The target is the mitochondrial phosphatidylglycerophosphatase GEP4 from Vitis: MWWADLKAALGQRFNFEGIICSAVVLAKDRHLALPHVAVPDIRYIDWAELHRRGFKGVVFDKDNTLTKPYSLTLWEPIGSSLQQCKSVFGHDIGVFSNSAGLYEYDPDGSKARVLEGAIGIEVIRHRVKKPAGTAEEIEKHFGCASSLLIMVGDRPFTDIVFGNRNGFLTILTEPLSLAEEPFLVKQVRKLEAFVVNRCYKRGLKPTNHSLLPDAQECVKNPPPL

The starting binder is a nanobody of 123 residues: QVQLVETGGGLVQPGGSLRLSCTASGFTFSEYWMNWVRQAPGKGLEWLSRISYAGIFMKYADSVKGRFTISRDNAKNTLYLQMNSLQPDDTAVYFCARETFSEEIDRPILDSWGQGTQVTVSS

The predicted pose of the binder on its target:
């Protein structure tokens, strides 16, 4: 009992899996931080096209993707897109967060239950802290391989790396709000930006996803001019 | 009042380079995705490039990929297009445009445009 609590505290302070994975991304596998698709927010995603291509479900990060930081309510302007996602994928939509539903930070599931009530989609309960670990718990939740799933989030070093390592189609969004972010978070965003920009300038590309070889086909564009 | 003003156009020889600038005013530039679009003589509008809020994510039309580079300086409220290896068929009026999401039509639109700057590539 008390060993589990001690391990959780040490694991939080010393995320060795996350540190190792981040070091590998920075040193050897920077392309894993490159999304298949980048959009301003989820309103730009054509959910029907993704479903037609054979994708079976959608996994969202919470903070700065569905909600502003520290909020448990949906960012109102994306409401119609989330409803369209629900109409297309049904119940095969989930939140996979390093906070709500993660045992380390939500041991009784109370954050997850509040979020589920507020946004109307299931929060996946799990023990994996992105970018480390595998998609095993997600695959169990959806009943299919992660190569048939979409990972949507705003953080290259967590959401995109996790998704790419596990075969997801990865969609990067811009953060909904940068206001009030802690100094350390802002520094990590600067490093993410530097790494991703360097990769693009060098002509690096993400690995193609077999279901969507031209990933831009799932992005809404302005009407023909 | 939203204003976008392009500069830097001109006459250049094939294989040459130009750098276009677009100065923005009347809105918070750093909160918007920005685009370059061109119109060749007698032709329709051709989308060229798109850049994210912080200037990290860029997308290019196939016709200009590898030759053109979009960038921005949010401190100067300025969008840039570096054009290298210019060819005669790059001759066009070049526009910068602000992108927003239209909830009415449930898709992005280019809601504000500059007046354009002429680029002419000829020997």
């Amino acid at each position: 009992m008390w060993w589990a609590d001690l391990k959780a505290a040490l694991g939080q302070r010393f995320n060795f899996e996350g540190i190792i994975c981040s070091a590998v991304v920075l040193a050897k596998d920077r392309h894993l931080a490159l999304p298949h698709v980048a959009v301003p927010d989820i309103r730009y995603i054509d959910w029907a096209e993704l479903h037609r291509r054979g994708f079976k479900g959608v996994v969202f990060d919470k903070d700065n993707t569905l909600t502003k930081p520290y909020s448990l309510t949906l960012w109102e302007p994306i409401g119609s897109s989330l409803q369209q996602c629900k109409s297309v994928f049904g119940h095969d939509i989930g939140v996979f967060s390093n906070s709500a539903g993660l045992y380390e930070y939500d041991p009784d599931g109370s954050k997850a239950r509040v979020l589920e009530g507020a946004i109307g989609i299931e929060v996946i309960r799990h023990r994996v802290k992105k970018p480390a670990g595998t998609a095993e718990e997600i695959e169990k939740h959806f009943g299919c391989a992660s190569s048939l799933l979409i990972m949507v989030g705003d953080r290259p070093f967590t959401d995109i790396v996790f998704g790419n390592r596990n075969g997801f189609l990865t969609i990067l969004t811009e953060p909904l709000s940068l206001a009030e972010e802690p100094f350390l978070v802002k520094q990590v965003r600067k490093l993410e930006a530097f790494v991703v920009n360097r990769c693009y300038k060098r002509g690096l590309k993400p690995t193609n996803h077999s279901l969507l070889p031209d990933a831009q086909e799932c992005v809404k564009n302005p009407p023909p001019l | 009042q939203v204003q976008l003003v392009e500069t830097g156009g001109g006459l250049v020889q094939p294989g040459g380079s130009l750098r276009l600038s677009c100065t923005a005013s009347g809105f918070t530039f750093s909160e918007y995705w920005m685009n370059w679009v061109r119109q060749a003589p007698g032709k329709g509008l051709e989308w060229l490039s798109r850049i994210s809020y912080a200037g990290i994510f860029m997308k290019y039309a196939d016709s200009v990929k590898g030759r053109f580079t979009i960038s921005r300086d949010n401190a100067k409220n300025t969008l840039y297009l570096q054009m290298n290896s210019l060819q005669p068929d790059d001759t066009a009026v070049y526009f910068c445009a602000r992108e927003t999401f239209s909830e009415e039509i449930d898709r992005p639109i280019l809601d504000s445009w500059g007046q354009g700057t002429q680029v002419t590539v000829s020997s």

Residues are numbered sequentially along each chain, not by an antibody scheme. In the starting model, the binder's CDR3 loop lies across target Arg43, Tyr44 and a proline-rich stretch from Lys220 to Leu225. CDR1 meets target Val39, Pro40 and Glu174, while CDR2 reaches Leu172, Glu174 and the helix bearing Ala193 and Tyr200. All structures and binding outcomes here are computed predictions, not measurements. Each mutant is compared with the parent, the best design up to that point.

The first mutant changes Phe101 to Asp in CDR3, where the phenyl ring rests against target Arg43 and Tyr44. This variant is predicted to bind far worse, and the parent stays. No reliable pose emerges, but a small carboxylate probably cannot replace the ring's broad packing surface, even with an arginine nearby.

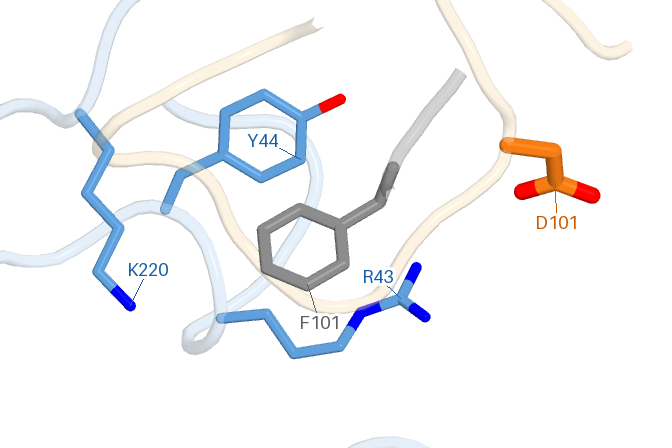
Phe101 to Asp, laid onto the parent's pose, with the old side chain in gray, the new one in orange and target Arg43, Tyr44 and Lys220 in blue. Dashes in these pictures mark polar contacts in a single prediction; only those that persist from model to model count as bonds in the text.

Asp106 to Ile replaces a CDR3 residue that forms a salt bridge and a backbone hydrogen bond with target Lys220. The prediction is a probable wash, and the swap is not kept. Isoleucine only grazes target Ser80 and Lys220, while contacts elsewhere come and go. The salt bridge appears dispensable, or else those shifts compensate for it.

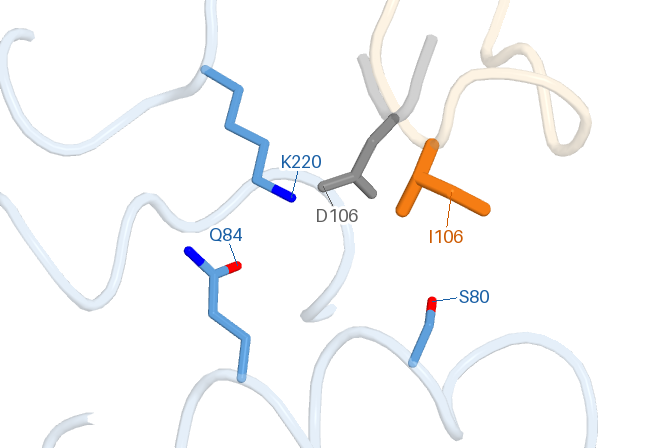
Asp106 to Ile, beside target Ser80, Gln84 and Lys220.

Pro108 to His alters a CDR3 residue nestled among target Tyr44, Lys220, Asn221 and Pro222. Computed binding is far worse than the parent's. The mutant cannot be placed with confidence. Histidine may be too bulky for the niche, and it lacks the ring closure by which proline restrains the backbone.

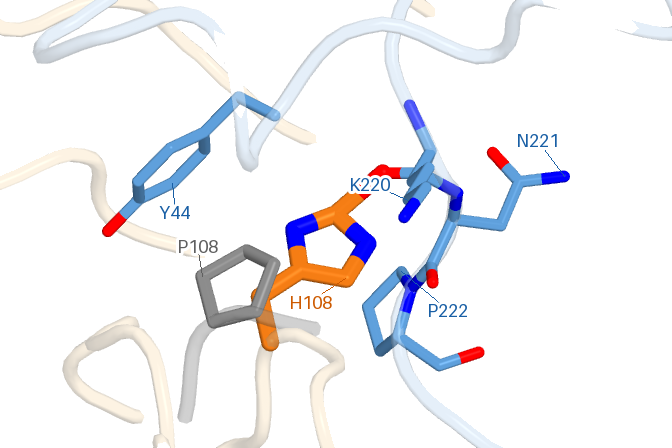
Pro108 to His, among target Tyr44, Lys220, Asn221 and Pro222.

Pro108 to Glu puts a flexible, acidic side chain into the same niche, next to target Lys220. In predicted binding, this is a large step backward, so proline stays. Again there is no trustworthy pose. Similar losses from two such different residues suggest that proline's compact shape and stiffness are what matter.

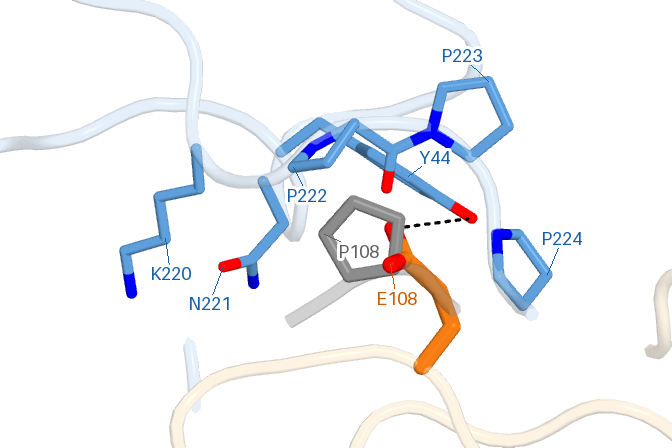
Pro108 to Glu, with target Tyr44 and Lys220 through Pro224.

Phe101 to Tyr adds a hydroxyl to the ring that lies against target Arg43 and Tyr44. The expected outcome is essentially no change in binding, and the parent keeps phenylalanine. Tyrosine preserves the packing and adds hydrogen bonds to target Lys220 and the Arg43 backbone. Taken with the aspartate mutant, this suggests that the ring does the work, while the new bonds may only repay the cost of removing water from the polar groups.

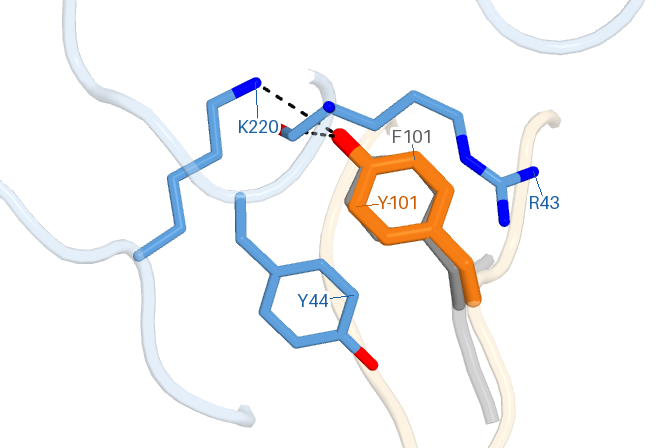
Phe101 to Tyr, beside target Arg43, Tyr44 and Lys220.

In CDR1, Trp33 to Asn exchanges an indole that contacts target Val39, Pro40 and Glu174 for a small amide. The variant is predicted to bind far worse and is set aside. It has no dependable pose, but asparagine is presumably too short and polar to cover this largely nonpolar patch.

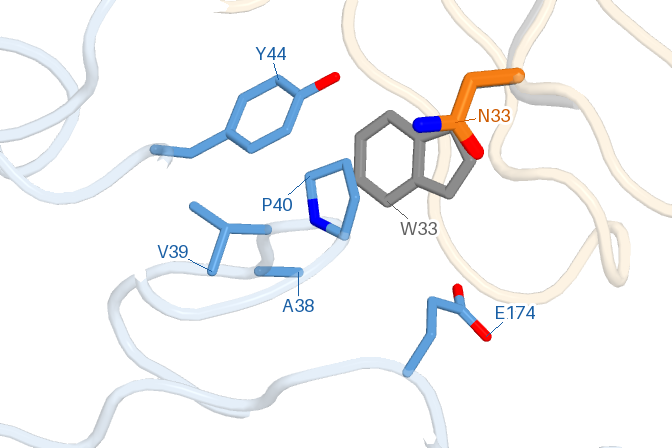
Trp33 to Asn, laid onto the parent's pose near target Val39, Pro40 and Glu174.

Glu103 to Trp changes the CDR3 residue that forms a salt bridge with target Arg43. The model indicates a probable impairment, and glutamate is retained. Tryptophan merely brushes target Ser80, so it seems to give up a charge pair without finding a surface to bury.

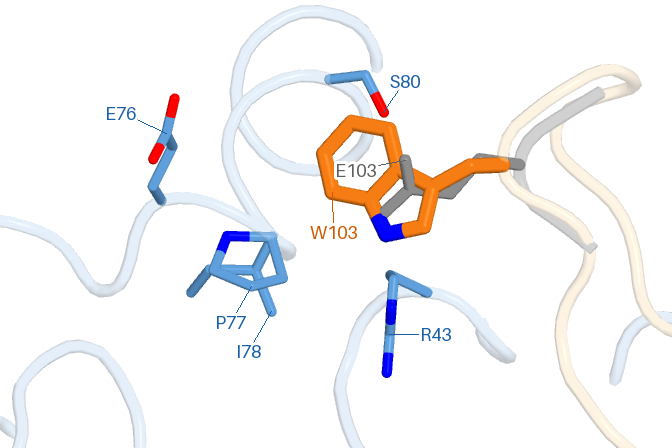
Glu103 to Trp, near target Arg43, Pro77 and Ser80.

In CDR2, Tyr53 to Arg replaces a ring that leans on target Glu174. Computed binding is better than the parent's, and this mutant becomes the parent. Arginine still packs against Glu174 and now forms a salt bridge with it, while binder Ile56 gains contact with target Asn197. A long, positive side chain plausibly suits this acidic spot.

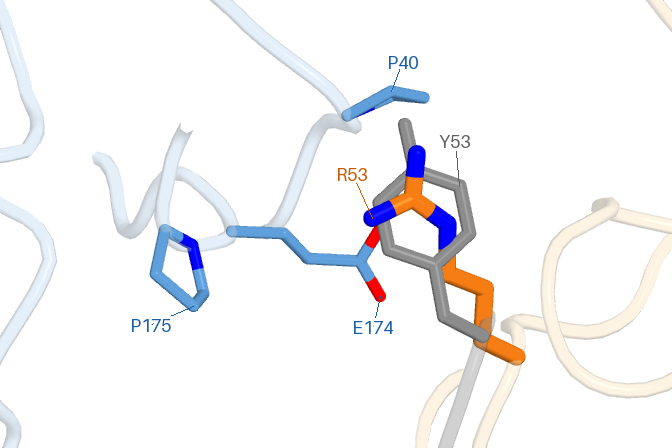
Tyr53 to Arg, with target Pro40, Glu174 and Pro175.

The next mutant combines Ser102 to Asp with Arg107 to Asn, both in CDR3. Ser102 has no steady target contact, and Arg107 hydrogen-bonds to the backbone of target Asn221. In predicted binding, the pair is an improvement, and both swaps are carried forward. Asp102 also lacks a steady partner, and Asn107 keeps the backbone bond. Elsewhere, binder Arg53 trades its salt bridge for a hydrogen bond to the backbone of target Pro175, binder Glu99 gains contact with target Pro222, and binder Ile105 leaves target Pro223. These shifts do not clearly explain the gain, and neither swap can be credited alone.

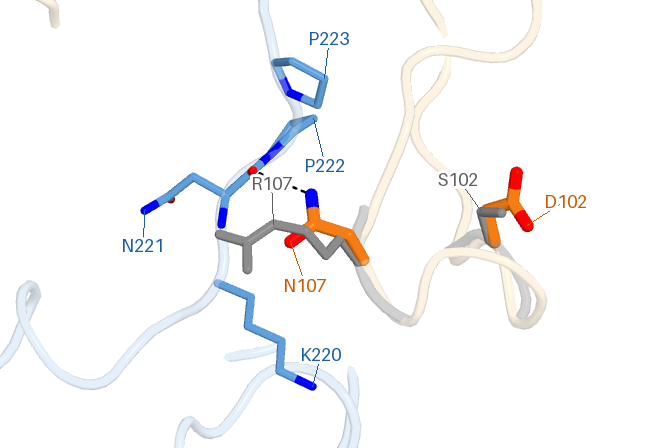
Arg107 to Asn and Ser102 to Asp, with target Lys220 through Pro223.

Arg53 to Phe changes a residue that now packs against target Glu174, makes a backbone hydrogen bond with it and bonds to the Pro175 backbone. The expected outcome is weaker binding, so the parent stands. Phenylalanine retains only the packing, and the missing hydrogen bonds are the likely cost.

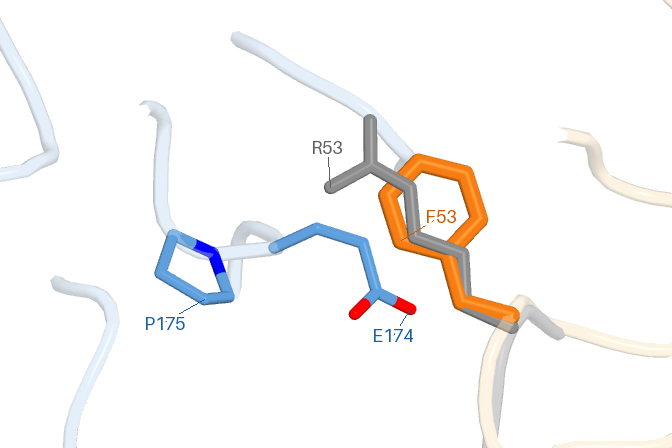
Arg53 to Phe, beside target Glu174 and Pro175.

Another mutant pairs Arg53 to Gln, at the same contact with target Glu174 and Pro175, with Ile109 to Thr, at a CDR3 position that just skims target Pro222. This variant is predicted to bind worse, and neither swap is kept. Threonine is as peripheral as isoleucine was, while glutamine packs against Glu174 without either hydrogen bond. The contacts point toward position 53, though a double swap cannot settle the matter.

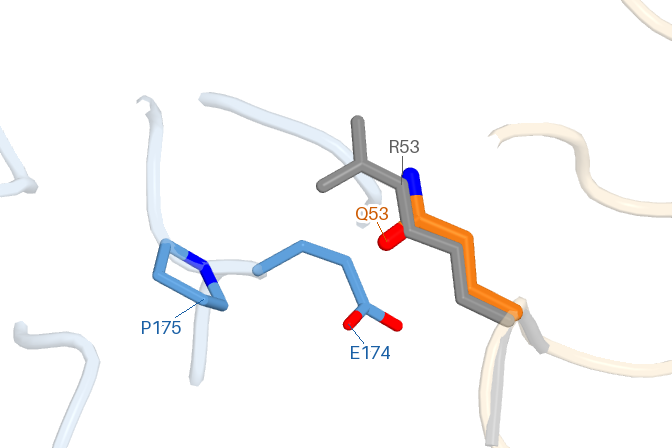
Arg53 to Gln in the double mutant, beside target Glu174 and Pro175.

Arg53 to Gln alone isolates the change facing target Glu174 and Pro175. The prediction is a large impairment, and arginine stays. Again only the Glu174 packing survives, and binder Ile56 and Glu99 also lose their respective contacts with target Asn197 and Pro222. Glutamine thus seems sufficient to account for the previous loss. Why the double mutant suffers less is unclear.

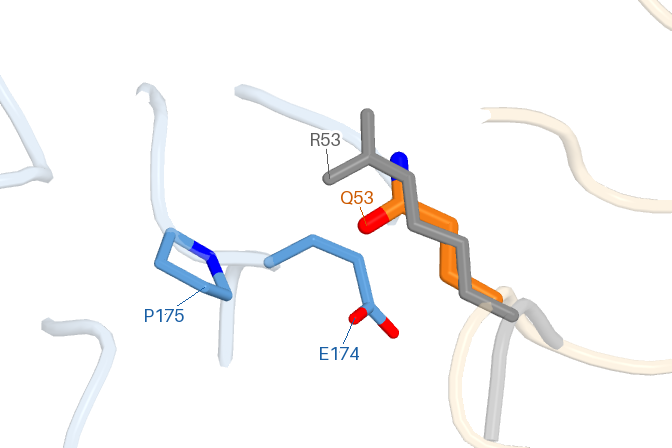
Arg53 to Gln alone, beside target Glu174 and Pro175.

Glu99 to Leu replaces a CDR3 residue that hydrogen-bonds to target Tyr44 and touches Pro222. Computed binding is better than the parent's, and the swap is carried forward. Leucine packs against both target residues, and binder Thr100 and Phe101 gain backbone hydrogen bonds to Tyr44. A nonpolar side chain probably fits between two rings better than a charge does, and may let the neighboring backbone take over the hydrogen bonding.

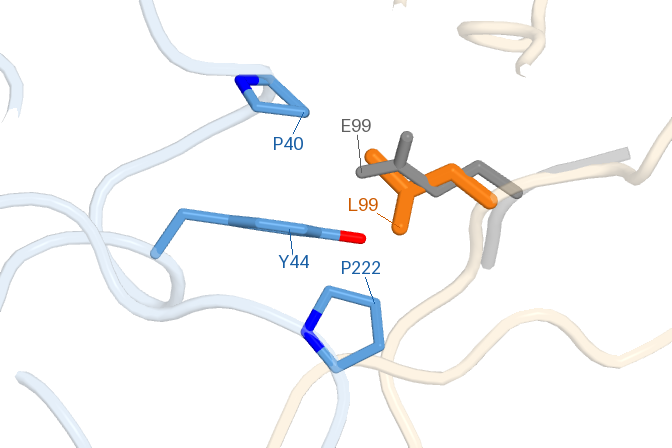
Glu99 to Leu, among target Pro40, Tyr44 and Pro222.

Arg53 to Asn comes together with Asn107 to Tyr. In the parent, Arg53 engages target Glu174 and Pro175, and Asn107 bonds to the backbone of target Asn221. In predicted binding, the pair is neither a gain nor a loss, and the parent is retained. Asn53 keeps the packing and backbone hydrogen bond with Glu174 but loses the bond to Pro175. Tyr107 exchanges the Asn221 bond for packing against target Lys220 and Pro223, and binder Pro108 loses touch with Asn221. Both swaps may be harmless, or their effects may cancel.

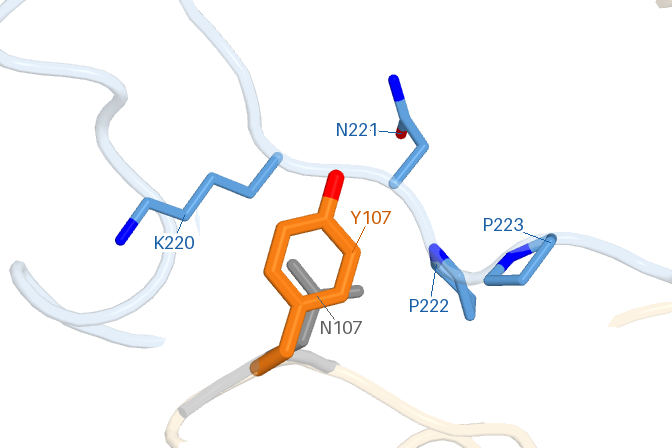
Asn107 to Tyr, with target Lys220 through Pro223.

The best design carries Tyr53 to Arg, Glu99 to Leu, Ser102 to Asp and Arg107 to Asn. Its interface is modelled with confidence, and it is predicted to bind far better than the starting nanobody. Its sequence is: QVQLVETGGGLVQPGGSLRLSCTASGFTFSEYWMNWVRQAPGKGLEWLSRISRAGIFMKYADSVKGRFTISRDNAKNTLYLQMNSLQPDDTAVYFCARLTFDEEIDNPILDSWGQGTQVTVSS

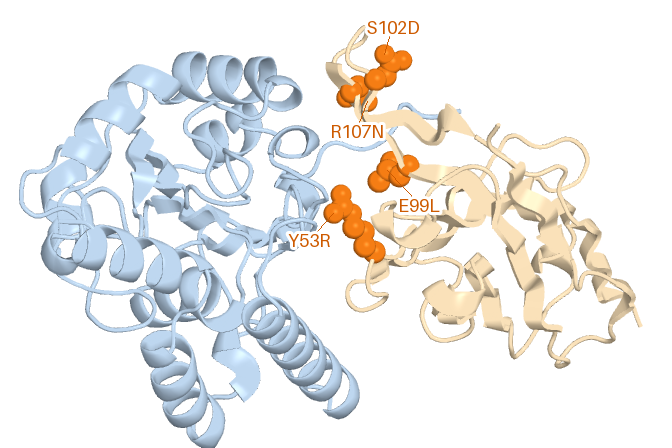
The final complex, with the target in pale blue, the binder in pale orange and the side chains that differ from the start as orange spheres.

Against this target, the predictions favor a binder built around close packing: tryptophan at 33 over target Val39 and Pro40, an aromatic ring at 101 against target Arg43 and Tyr44, and proline at 108 and leucine at 99, each touching target Tyr44 and Pro222. Binder Ile56 and Phe57 add nonpolar contact near target Tyr200, though no mutant tests them.

Around this core, the predictions favor glutamate at 103 to pair with target Arg43, and arginine at 53, where the backbone hydrogen bond with target Glu174 may matter more than a salt bridge. Asp102 and Asn107 are supported only as a pair, and position 106 tolerates either aspartate or isoleucine. The models argue against small polar residues in place of the rings at 33 and 101, histidine or glutamate at 108, tryptophan at 103, and phenylalanine or glutamine at 53.